The binder, a nanobody, covers a largely helical surface of KstR2, an HTH-type transcriptional repressor from Arhodomonas. Aromatic and aliphatic side chains line this surface, with charged ones among them. All structures and outcomes here come from computer models, and none has been checked by experiment.

Target: MVMQDAPGAGDGADTPRERILQAAARLFAEHGFHATGMKELERETGLGRSSLYYQFSSKEEILFEILTRYLRALIAYGNGLLAEPMTAEERLRALSRRVMETIAHHRPELTVCFREQHAIGAERHEAVQALHRDYEAVWAAVLQRGVDDGSFRRGGPFTVKALLGLHHYSYLWLRPDGSRTPREIADEFVDLVLDGLASGD

Starting binder: QVQLQESGGGLVQAGGSLRLSCAASGSTSSINAMGWYRQAPGKQRELVAVIAGAFAFYADSVKGRFTISRDNAKNTVYLQMDSLRPEDTAVYYCNALEVGGFRQQYWGQGTQVTVSS

Co-folded model of the target and the binder:
């Protein structure tokens, strides 16, 4: 038996739940949330109606899982880094690498996050926004540990904003099979940030 | 609503230089990253450079030859293109991304750069 990892690490592969999420991410990314029905999900997954509805009671519930699963995984990963005896640079690199690997290998899901977040209902929308805030707080905490121990000259909201911008902008261009790996790009981003923090601007 | 207007394209001989500008207007206070892409005929659009805060990142093919910079007071991003080569020939597009990640992106209309041998 293969242990089920965090959503960004190797797939959990062939469970009905995972098949539904992967199919839904592709269909929502390609056709939009509203244009994709439960019947199309049945066809795409090869699952019967009862199996589909056992896993998810509505396509909004499927959308909510897509919008939140990678945020939760990244938050848990980052909090794990903060709990370990690591240098500030090691934490920043590890977080950067995990984010870039997630972006490179889960493009349909990120396309849905980018383009379809508006389709979620008001109650669930706030839950999604709270996770975004928690995720940004992980980056802020990683930077602050380095400021506190003298490794980084500065942190703060502007630096967090720039790091988020740099990493998330890569969704527009990053390929897993490009000339540089997601890990190599992440390391270059961290090198840029560390040089800028050292040079004073 | 943000609008992006590119300028500065044109014809230049190999080895020459060109400076592209992208002026952003409208509700620009939310823009967190801006970049340049290019598309040659029959090819996919590819990243050239991106700037976010004080940090600039370049595609390998242009590193050392191109410099991206930003004037926040003018809401304008520049691409200084030196040591131009015929393979740099493309339509160059400006792109901007709103604060908070992937909520909204904006594209300019493009400006042609042609590098003759």
């Amino acid at each position: 038996m293969v242990m089920q990892d965090a959503p960004g690490a190797g797939d959990g592969a062939d469970t009905p739940r995972e098949r539904i999420l992967q199919a839904a991410a592709r269909l929502f990314a390609e056709h939009g949330f509203h244009a994709t029905g439960m019947k199309e999900l049945e066809r795409e997954t090869g699952l019967g109606r009862s199996s589909l509805y056992y896993q998810f009671s509505s396509k909004e519930e499927i959308l909510f899982e897509i919008l939140t699963r990678y945020l939760r995984a990244l938050i848990a990963y980052g909090n794990g880094l903060l709990a370990e005896p690591m240098t500030a640079e090691e934490r920043l690199r590890a977080l950067s690498r995990r984010v870039m690997e997630t972006i490179a290998h889960h493009r349909p899901e990120l396309t849905v996050c980018f383009r379809e977040q508006h389709a979620i209902g008001a109650e669930r929308h706030e839950a999604v926004q709270a996770l975004h805030r928690d995720y940004e707080a992980v980056w802020a905490a990683v930077l602050q540990r380095g400021v506190d121990d003298g490794s980084f000259r500065r942190g703060g909201p502007f630096t967090v904003k720039a790091l988020l911008g740099l990493h998330h902008y890569s969704y527009l261009w990053l390929r897993p099979d490009g000339s540089r790996t997601p890990r190599e790009i992440a390391d270059e981003f961290v090198d840029l940030v560390l040089d800028g923090l050292a040079s004073g601007d | 609503q943000v609008q992006l207007q590119e300028s500065g394209g044109g014809l230049v001989q190999a080895g020459g230089s060109l400076r592209l500008s992208c002026a952003a207007s409208g509700s620009t206070s939310s823009i967190n990253a801006m970049g340049w892409y290019r598309q040659a005929p029959g090819k996919q659009r590819e990243l050239v450079a991106v700037i976010a805060g004080a940090f600039a990142f370049y595609a390998d093919s242009v590193k050392g030859r191109f410099t991206i910079s930003r004037d926040n007071a003018k809401n304008t991003v520049y691409l200084q293109m030196d040591s131009l080569r015929p393979e740099d020939t493309a339509v160059y597009y400006c792109n901007a991304l709103e604060v908070g990640g992937f909520r909204q992106q904006y594209w300019g209309q493009g400006t042609q750069v042609t590098v003759s041998s």

Numbering runs sequentially along each chain, without an antibody scheme. Each mutant is built on the reference, the best design so far, and every swap is in the binder.

## Mutant 1

Binder Ala54 (CDR2) grazes target Asp201, while Asn95 (CDR3) lies against target Tyr169 and hydrogen-bonds to it. Do Ala54Lys and Asn95Leu reduce affinity?

Prediction: Yes, greatly. The mutant finds no reliable placement. Leucine's side chain cannot hydrogen-bond to Tyr169, a plausible cause, though the lysine may contribute.

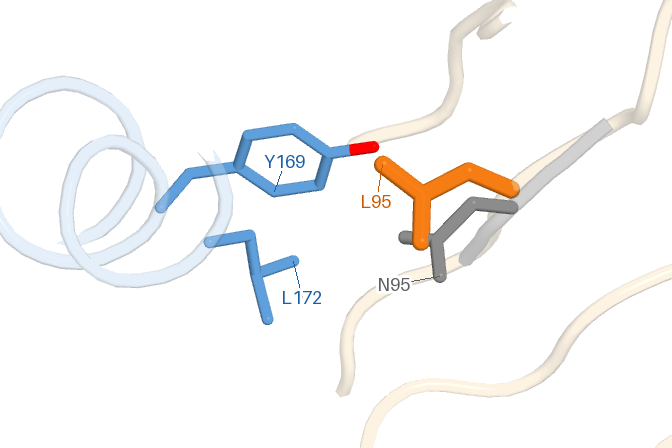
Asn95Leu overlaid near Tyr169 and Leu172, with the old side chain gray, the new one orange and target residues blue. Each close-up shows one of several predicted models, with close polar atoms joined by dashes; the description keeps to bonds found in a majority of the models.

## Mutant 2

Binder Ala33 (CDR1) touches target Tyr169, and Phe102 (CDR3) meets target Phe114 and His168. Are Ala33Leu and Phe102Tyr favourable for binding?

Prediction: Neutral, so the reference stays. Leu33 keeps Tyr169 and adds Gly165, while Tyr102 lies against Gln117 and His125 instead. Binder Gln44 and Gln105 gain hydrogen bonds to target Arg175 and Tyr171. The contacts do not explain why these additions bring no benefit.

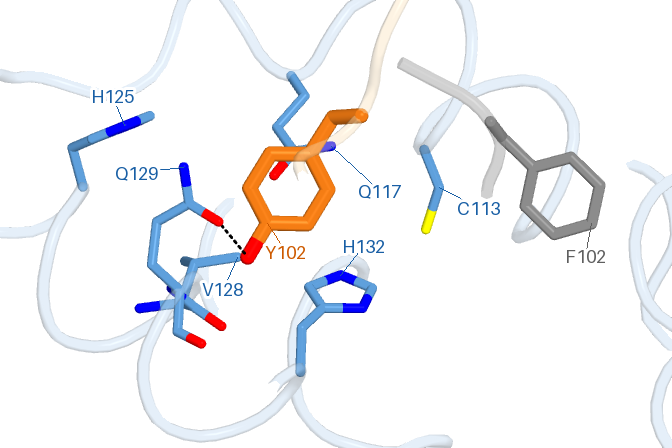
Phe102Tyr with target Gln117, His125 and Gln129.

## Mutant 3

Binder Asn32 (CDR1) hydrogen-bonds to the backbone of target Lys161, and Ala52 (CDR2) rests on target Gly165 and Leu166. Which binds more strongly, the reference or Asn32Asp with Ala52Arg?

Prediction: The reference, by far. No dependable complex emerges. A long, charged arginine probably fits poorly where alanine sits close against a helix, although the aspartate could also hurt.

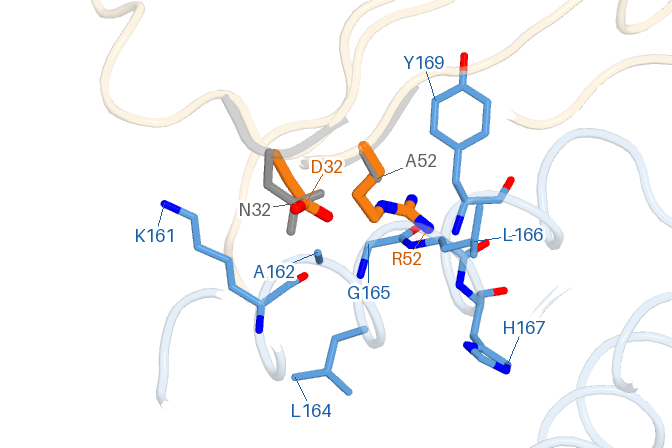
Asn32Asp and Ala52Arg overlaid near target Lys161, Gly165 and Leu166.

## Mutant 4

Binder Asn95 hydrogen-bonds to target Tyr169, and Phe102 touches target Phe114 and His168. How is binding affected by Asn95Val with Phe102Tyr?

Prediction: Very negatively, leaving the binding position uncertain. Tyr102 is tolerated in mutant 2, so suspicion falls on valine, which, like leucine, offers Tyr169 no polar partner.

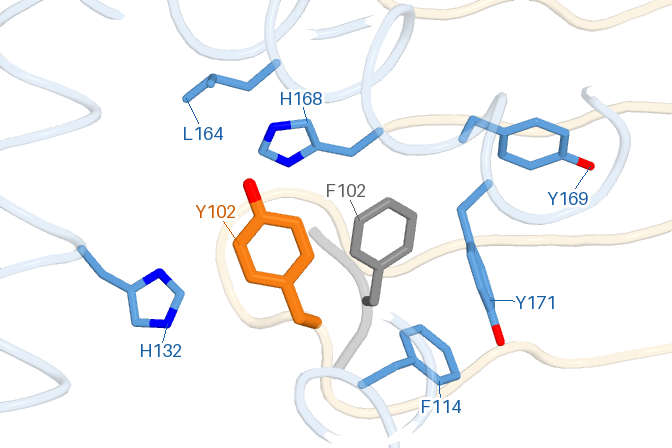
Phe102Tyr overlaid near target Phe114, His132 and His168.

## Mutant 5

Binder Gly53 (CDR2) brushes target Phe158 and Ala162, while Phe102 contacts target Phe114 and His168. Suppose Gly53Ser and Phe102Tyr were present: would this be a poorer binder?

Prediction: Yes, much poorer, with no settled arrangement. Serine's hydroxyl may suit these nonpolar neighbours badly, but the swap is not tested alone.

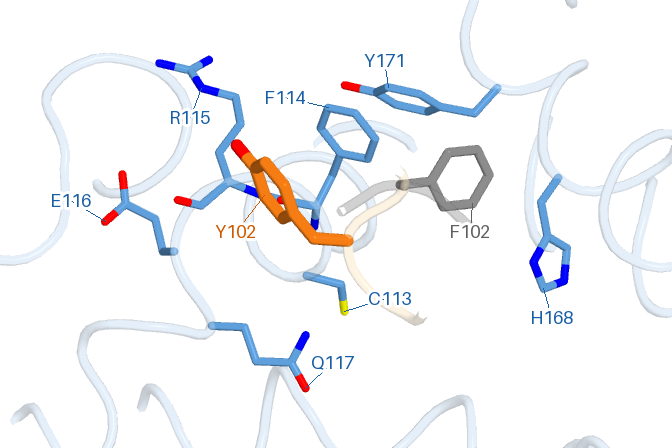
Phe102Tyr overlaid near target Phe114, Gln117 and His168.

## Mutant 6

Binder Gly35 (CDR1) only skims target Tyr169, as Gly53 does Phe158 and Ala162. True or false: Gly35Leu with Gly53Leu would boost affinity?

Prediction: False; affinity falls steeply, and the model cannot place the binder with confidence. Either leucine might crowd the interface, since light contact at a glycine need not mean spare room.

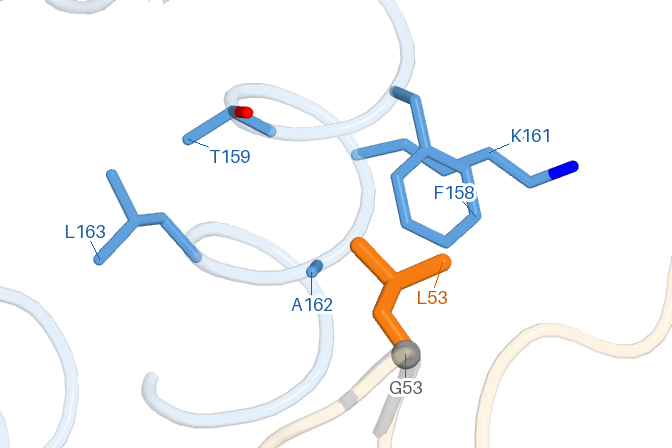
Gly53Leu overlaid near target Phe158, Lys161 and Ala162.

## Mutant 7

Binder Gly35 lies near target Tyr169, and Phe55 (CDR2) nestles against target Ala162, Leu192 and Val193. Do Gly35Leu and Phe55Tyr reduce affinity?

Prediction: Yes, sharply, and no trustworthy fit appears. A hydroxyl could be unwelcome in that greasy patch, but Leu35 is shared with the previous mutant and may account for the loss.

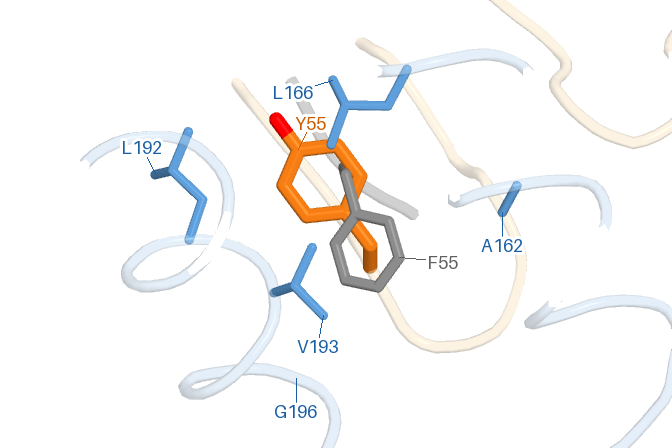
Phe55Tyr with target Ala162, Leu192 and Val193.

## Mutant 8

Binder Gly35 makes only glancing contact with target Tyr169. Is Gly35Leu alone a favourable change?

Prediction: No, highly unfavourable. This swap suffices to leave the complex unresolved, probably because a bulky side chain takes space that Tyr169 needs. Mutants 6 and 7 therefore say little about Leu53 or Tyr55.

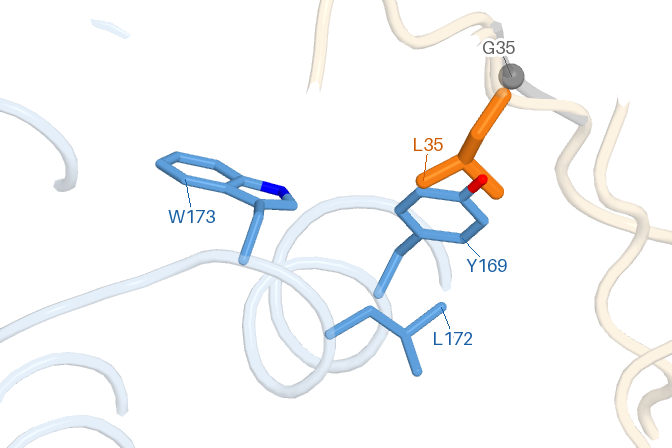
Gly35Leu overlaid near target Tyr169, Leu172 and Trp173.

## Mutant 9

Binder Gly35 borders target Tyr169, while Phe55 covers target Ala162, Leu192 and Val193. Rank Gly35Gln with Phe55Gly against the reference: which binds more strongly?

Prediction: The reference, by a wide margin. The mutant has no convincing placement. Glutamine may crowd Tyr169 much as leucine would, and glycine removes the ring covering a hydrophobic patch. Either could be responsible.

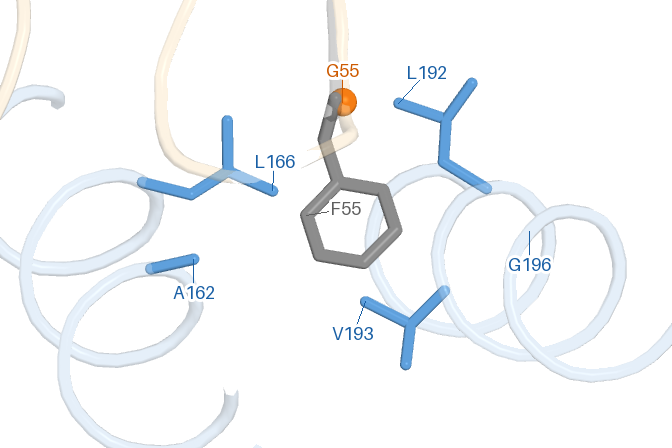
Phe55Gly overlaid near target Ala162, Leu192 and Val193.

## Mutant 10

Binder Asn32 hydrogen-bonds to the backbone of target Lys161. How does Asn32Ile affect binding?

Prediction: Positively, and this becomes the reference. Ile32 lies against Lys161, Leu164 and Gly165, and binder Ala52 gains contact with target Ala162, although Phe102 leaves Phe114 and His168. Nonpolar contact along the helix seems worth more here than the hydrogen bond.

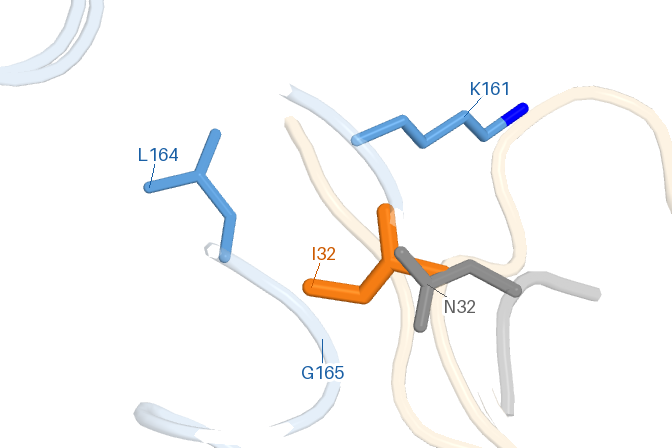
Asn32Ile with target Lys161, Leu164 and Gly165.

## Mutant 11

Binder Gly53 brushes target Phe158 and Ala162, and Gln105 (CDR3) just reaches target Leu172. With Gly53Val and Gln105Phe, would the binder become poorer?

Prediction: No, much better, and both swaps carry forward. Val53 meets Lys161 and Ala162, while Phe105 settles among Phe114, Tyr169, Tyr171 and Leu172. Binder Trp107 also reaches Leu172, though Gly35 loses a backbone hydrogen bond to Tyr169. Both swaps plausibly bury nonpolar surface, and their shares cannot be separated.

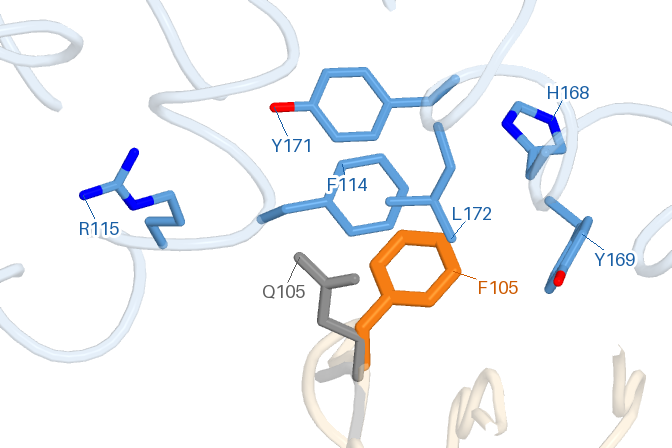
Gln105Phe with target Phe114, Tyr169, Tyr171 and Leu172.

## Mutant 12

Binder Phe55 touches target Ala162, Leu192 and Val193, and Asn95 hydrogen-bonds to target Tyr169. True or false: Phe55Ile with Asn95Thr would raise affinity?

Prediction: False; it stays about level, and neither swap is kept. Ile55 trades Ala162 for Leu166 while holding Leu192 and Val193. Thr95 preserves the hydrogen bond and adds Leu172, and binder Tyr37 gains hydrogen bonds to the backbone of target Leu172 and Trp173. Threonine resembles valine in shape, so the contrast with mutant 4 suggests its hydroxyl matters.

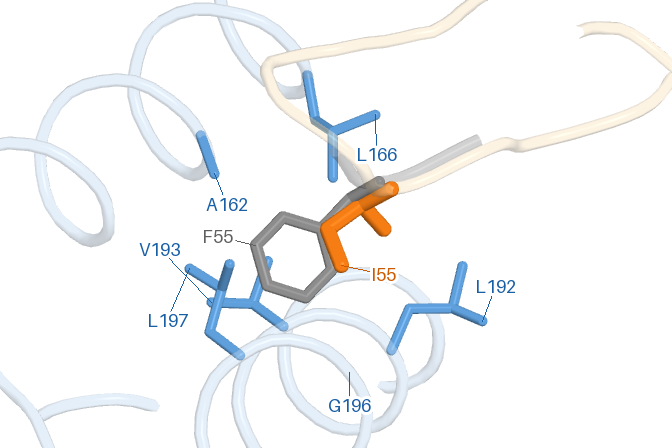
Phe55Ile with target Leu166, Leu192 and Val193.

## Mutant 13

In CDR3, binder Val99 now has no stable partner. Arg103 lies against target Phe114, His132 and His168, hydrogen-bonding to the last. Do Val99His and Arg103Phe lower affinity?

Prediction: No, they raise it, and both join the reference. His99 hydrogen-bonds to His132. Phe103 keeps arginine's neighbours, adds Tyr135 and hydrogen-bonds through its backbone to Gln117, while binder Phe102 gains target Gln129. A ring probably suits this aromatic cluster, though either swap could drive the gain.

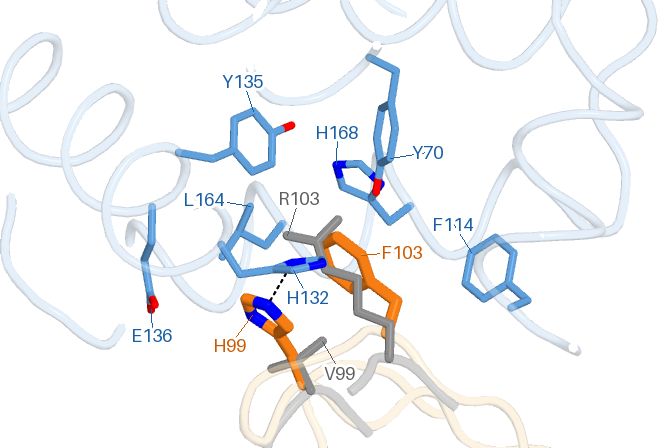
Val99His and Arg103Phe with target Phe114, His132, Tyr135 and His168.

## Mutant 14

Binder Leu97 (CDR3) rests against target His168 and Tyr169, and Phe105 against target Phe114, Tyr169, Tyr171 and Leu172. Are Leu97Ile and Phe105Ser favourable?

Prediction: No, strongly unfavourable, with no credible docking arrangement. Small, polar serine likely leaves the aromatic site unfilled, and isoleucine's different branching may also fit badly.

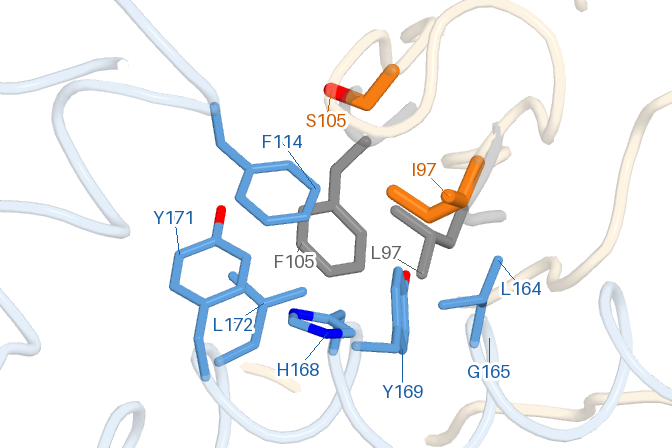
Leu97Ile and Phe105Ser with target Phe114, His168, Tyr169 and Tyr171.

## Mutant 15

Binder Leu97 contacts target His168 and Tyr169, while Gly101 (CDR3) skims target Gln129 and His132. Which binds more strongly, the reference or Leu97Asp with Gly101Tyr?

Prediction: The reference, by a long way. The mutant sits differently on the target. Asp97 hydrogen-bonds to Tyr169, and Tyr101 to His132 and Glu136, also touching Tyr135, Leu164 and His168. These contacts may not repay burying a charge or displacing the binder.

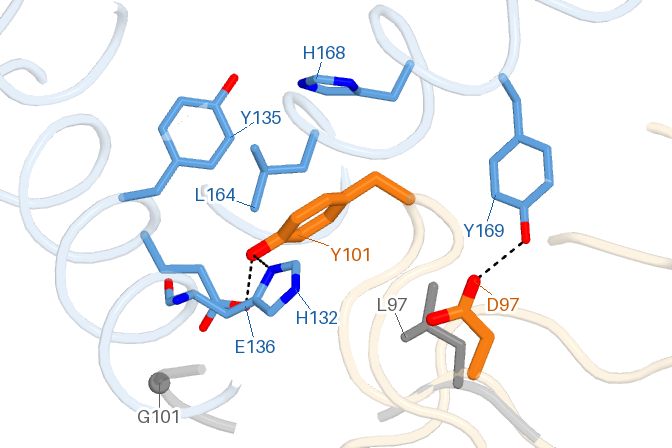
Leu97Asp and Gly101Tyr with target His132, Glu136 and Tyr169.

## Mutant 16

Binder Leu97 leans on target His168 and Tyr169, and Phe105 on target Phe114, Tyr169, Tyr171 and Leu172. How is binding affected by Leu97Gly with Phe105Met?

Prediction: Very negatively. Gly97 scarcely reaches Tyr169, Met105 lacks the Tyr171 contact, and binder Phe103 loses target Tyr135. Gains elsewhere, including a salt bridge from binder Lys63 to target Glu188, apparently cannot offset the thinner packing.

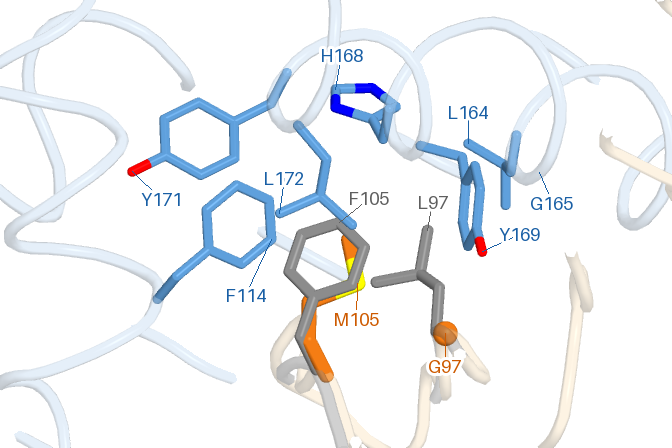
Leu97Gly and Phe105Met with target Phe114, His168, Tyr169 and Tyr171.

## What this target wants

The best design is mutant 13, carrying Asn32Ile, Gly53Val, Val99His, Arg103Phe and Gln105Phe. It is predicted to bind far better than the start, with a confidently modelled interface.

Final binder: QVQLQESGGGLVQAGGSLRLSCAASGSTSSIIAMGWYRQAPGKQRELVAVIAVAFAFYADSVKGRFTISRDNAKNTVYLQMDSLRPEDTAVYYCNALEHGGFFQFYWGQGTQVTVSS

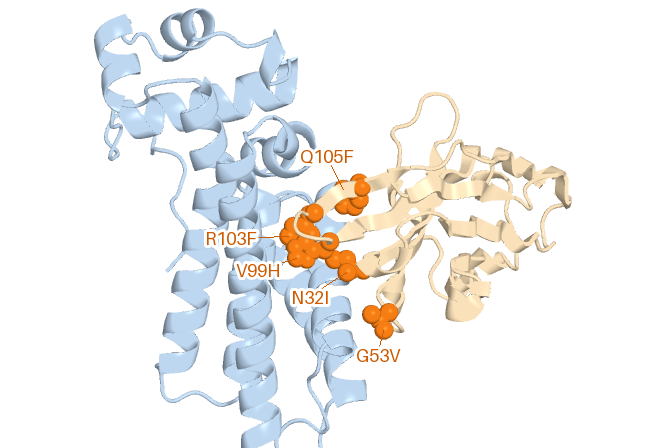
The whole final complex, with the target pale blue, the binder pale orange and changed side chains as orange spheres.

The predictions favor nonpolar cover along the target helix from Lys161 to Tyr169: isoleucine at binder position 32, valine at 53 and a small residue at 52. Phenylalanine or isoleucine at 55 covers target Leu192 and Val193. Binder Phe57 meets target Trp173 and Phe189, and Asp60 forms a salt bridge with target Arg180, though neither binder position is varied.

Around target Tyr169, they favor glycine at binder position 35, leucine at 97 and a small hydrogen-bonding residue, asparagine or threonine, at 95. Phenylalanines at 103 and 105 suit the aromatic cluster around target Phe114, with binder His99 pairing with target His132.

The predictions argue most directly against bulk at 35. With less certainty, because the swaps come in pairs, they also disfavor arginine at 52, serine at 53, purely nonpolar side chains at 95, and giving up Leu97 or Phe105.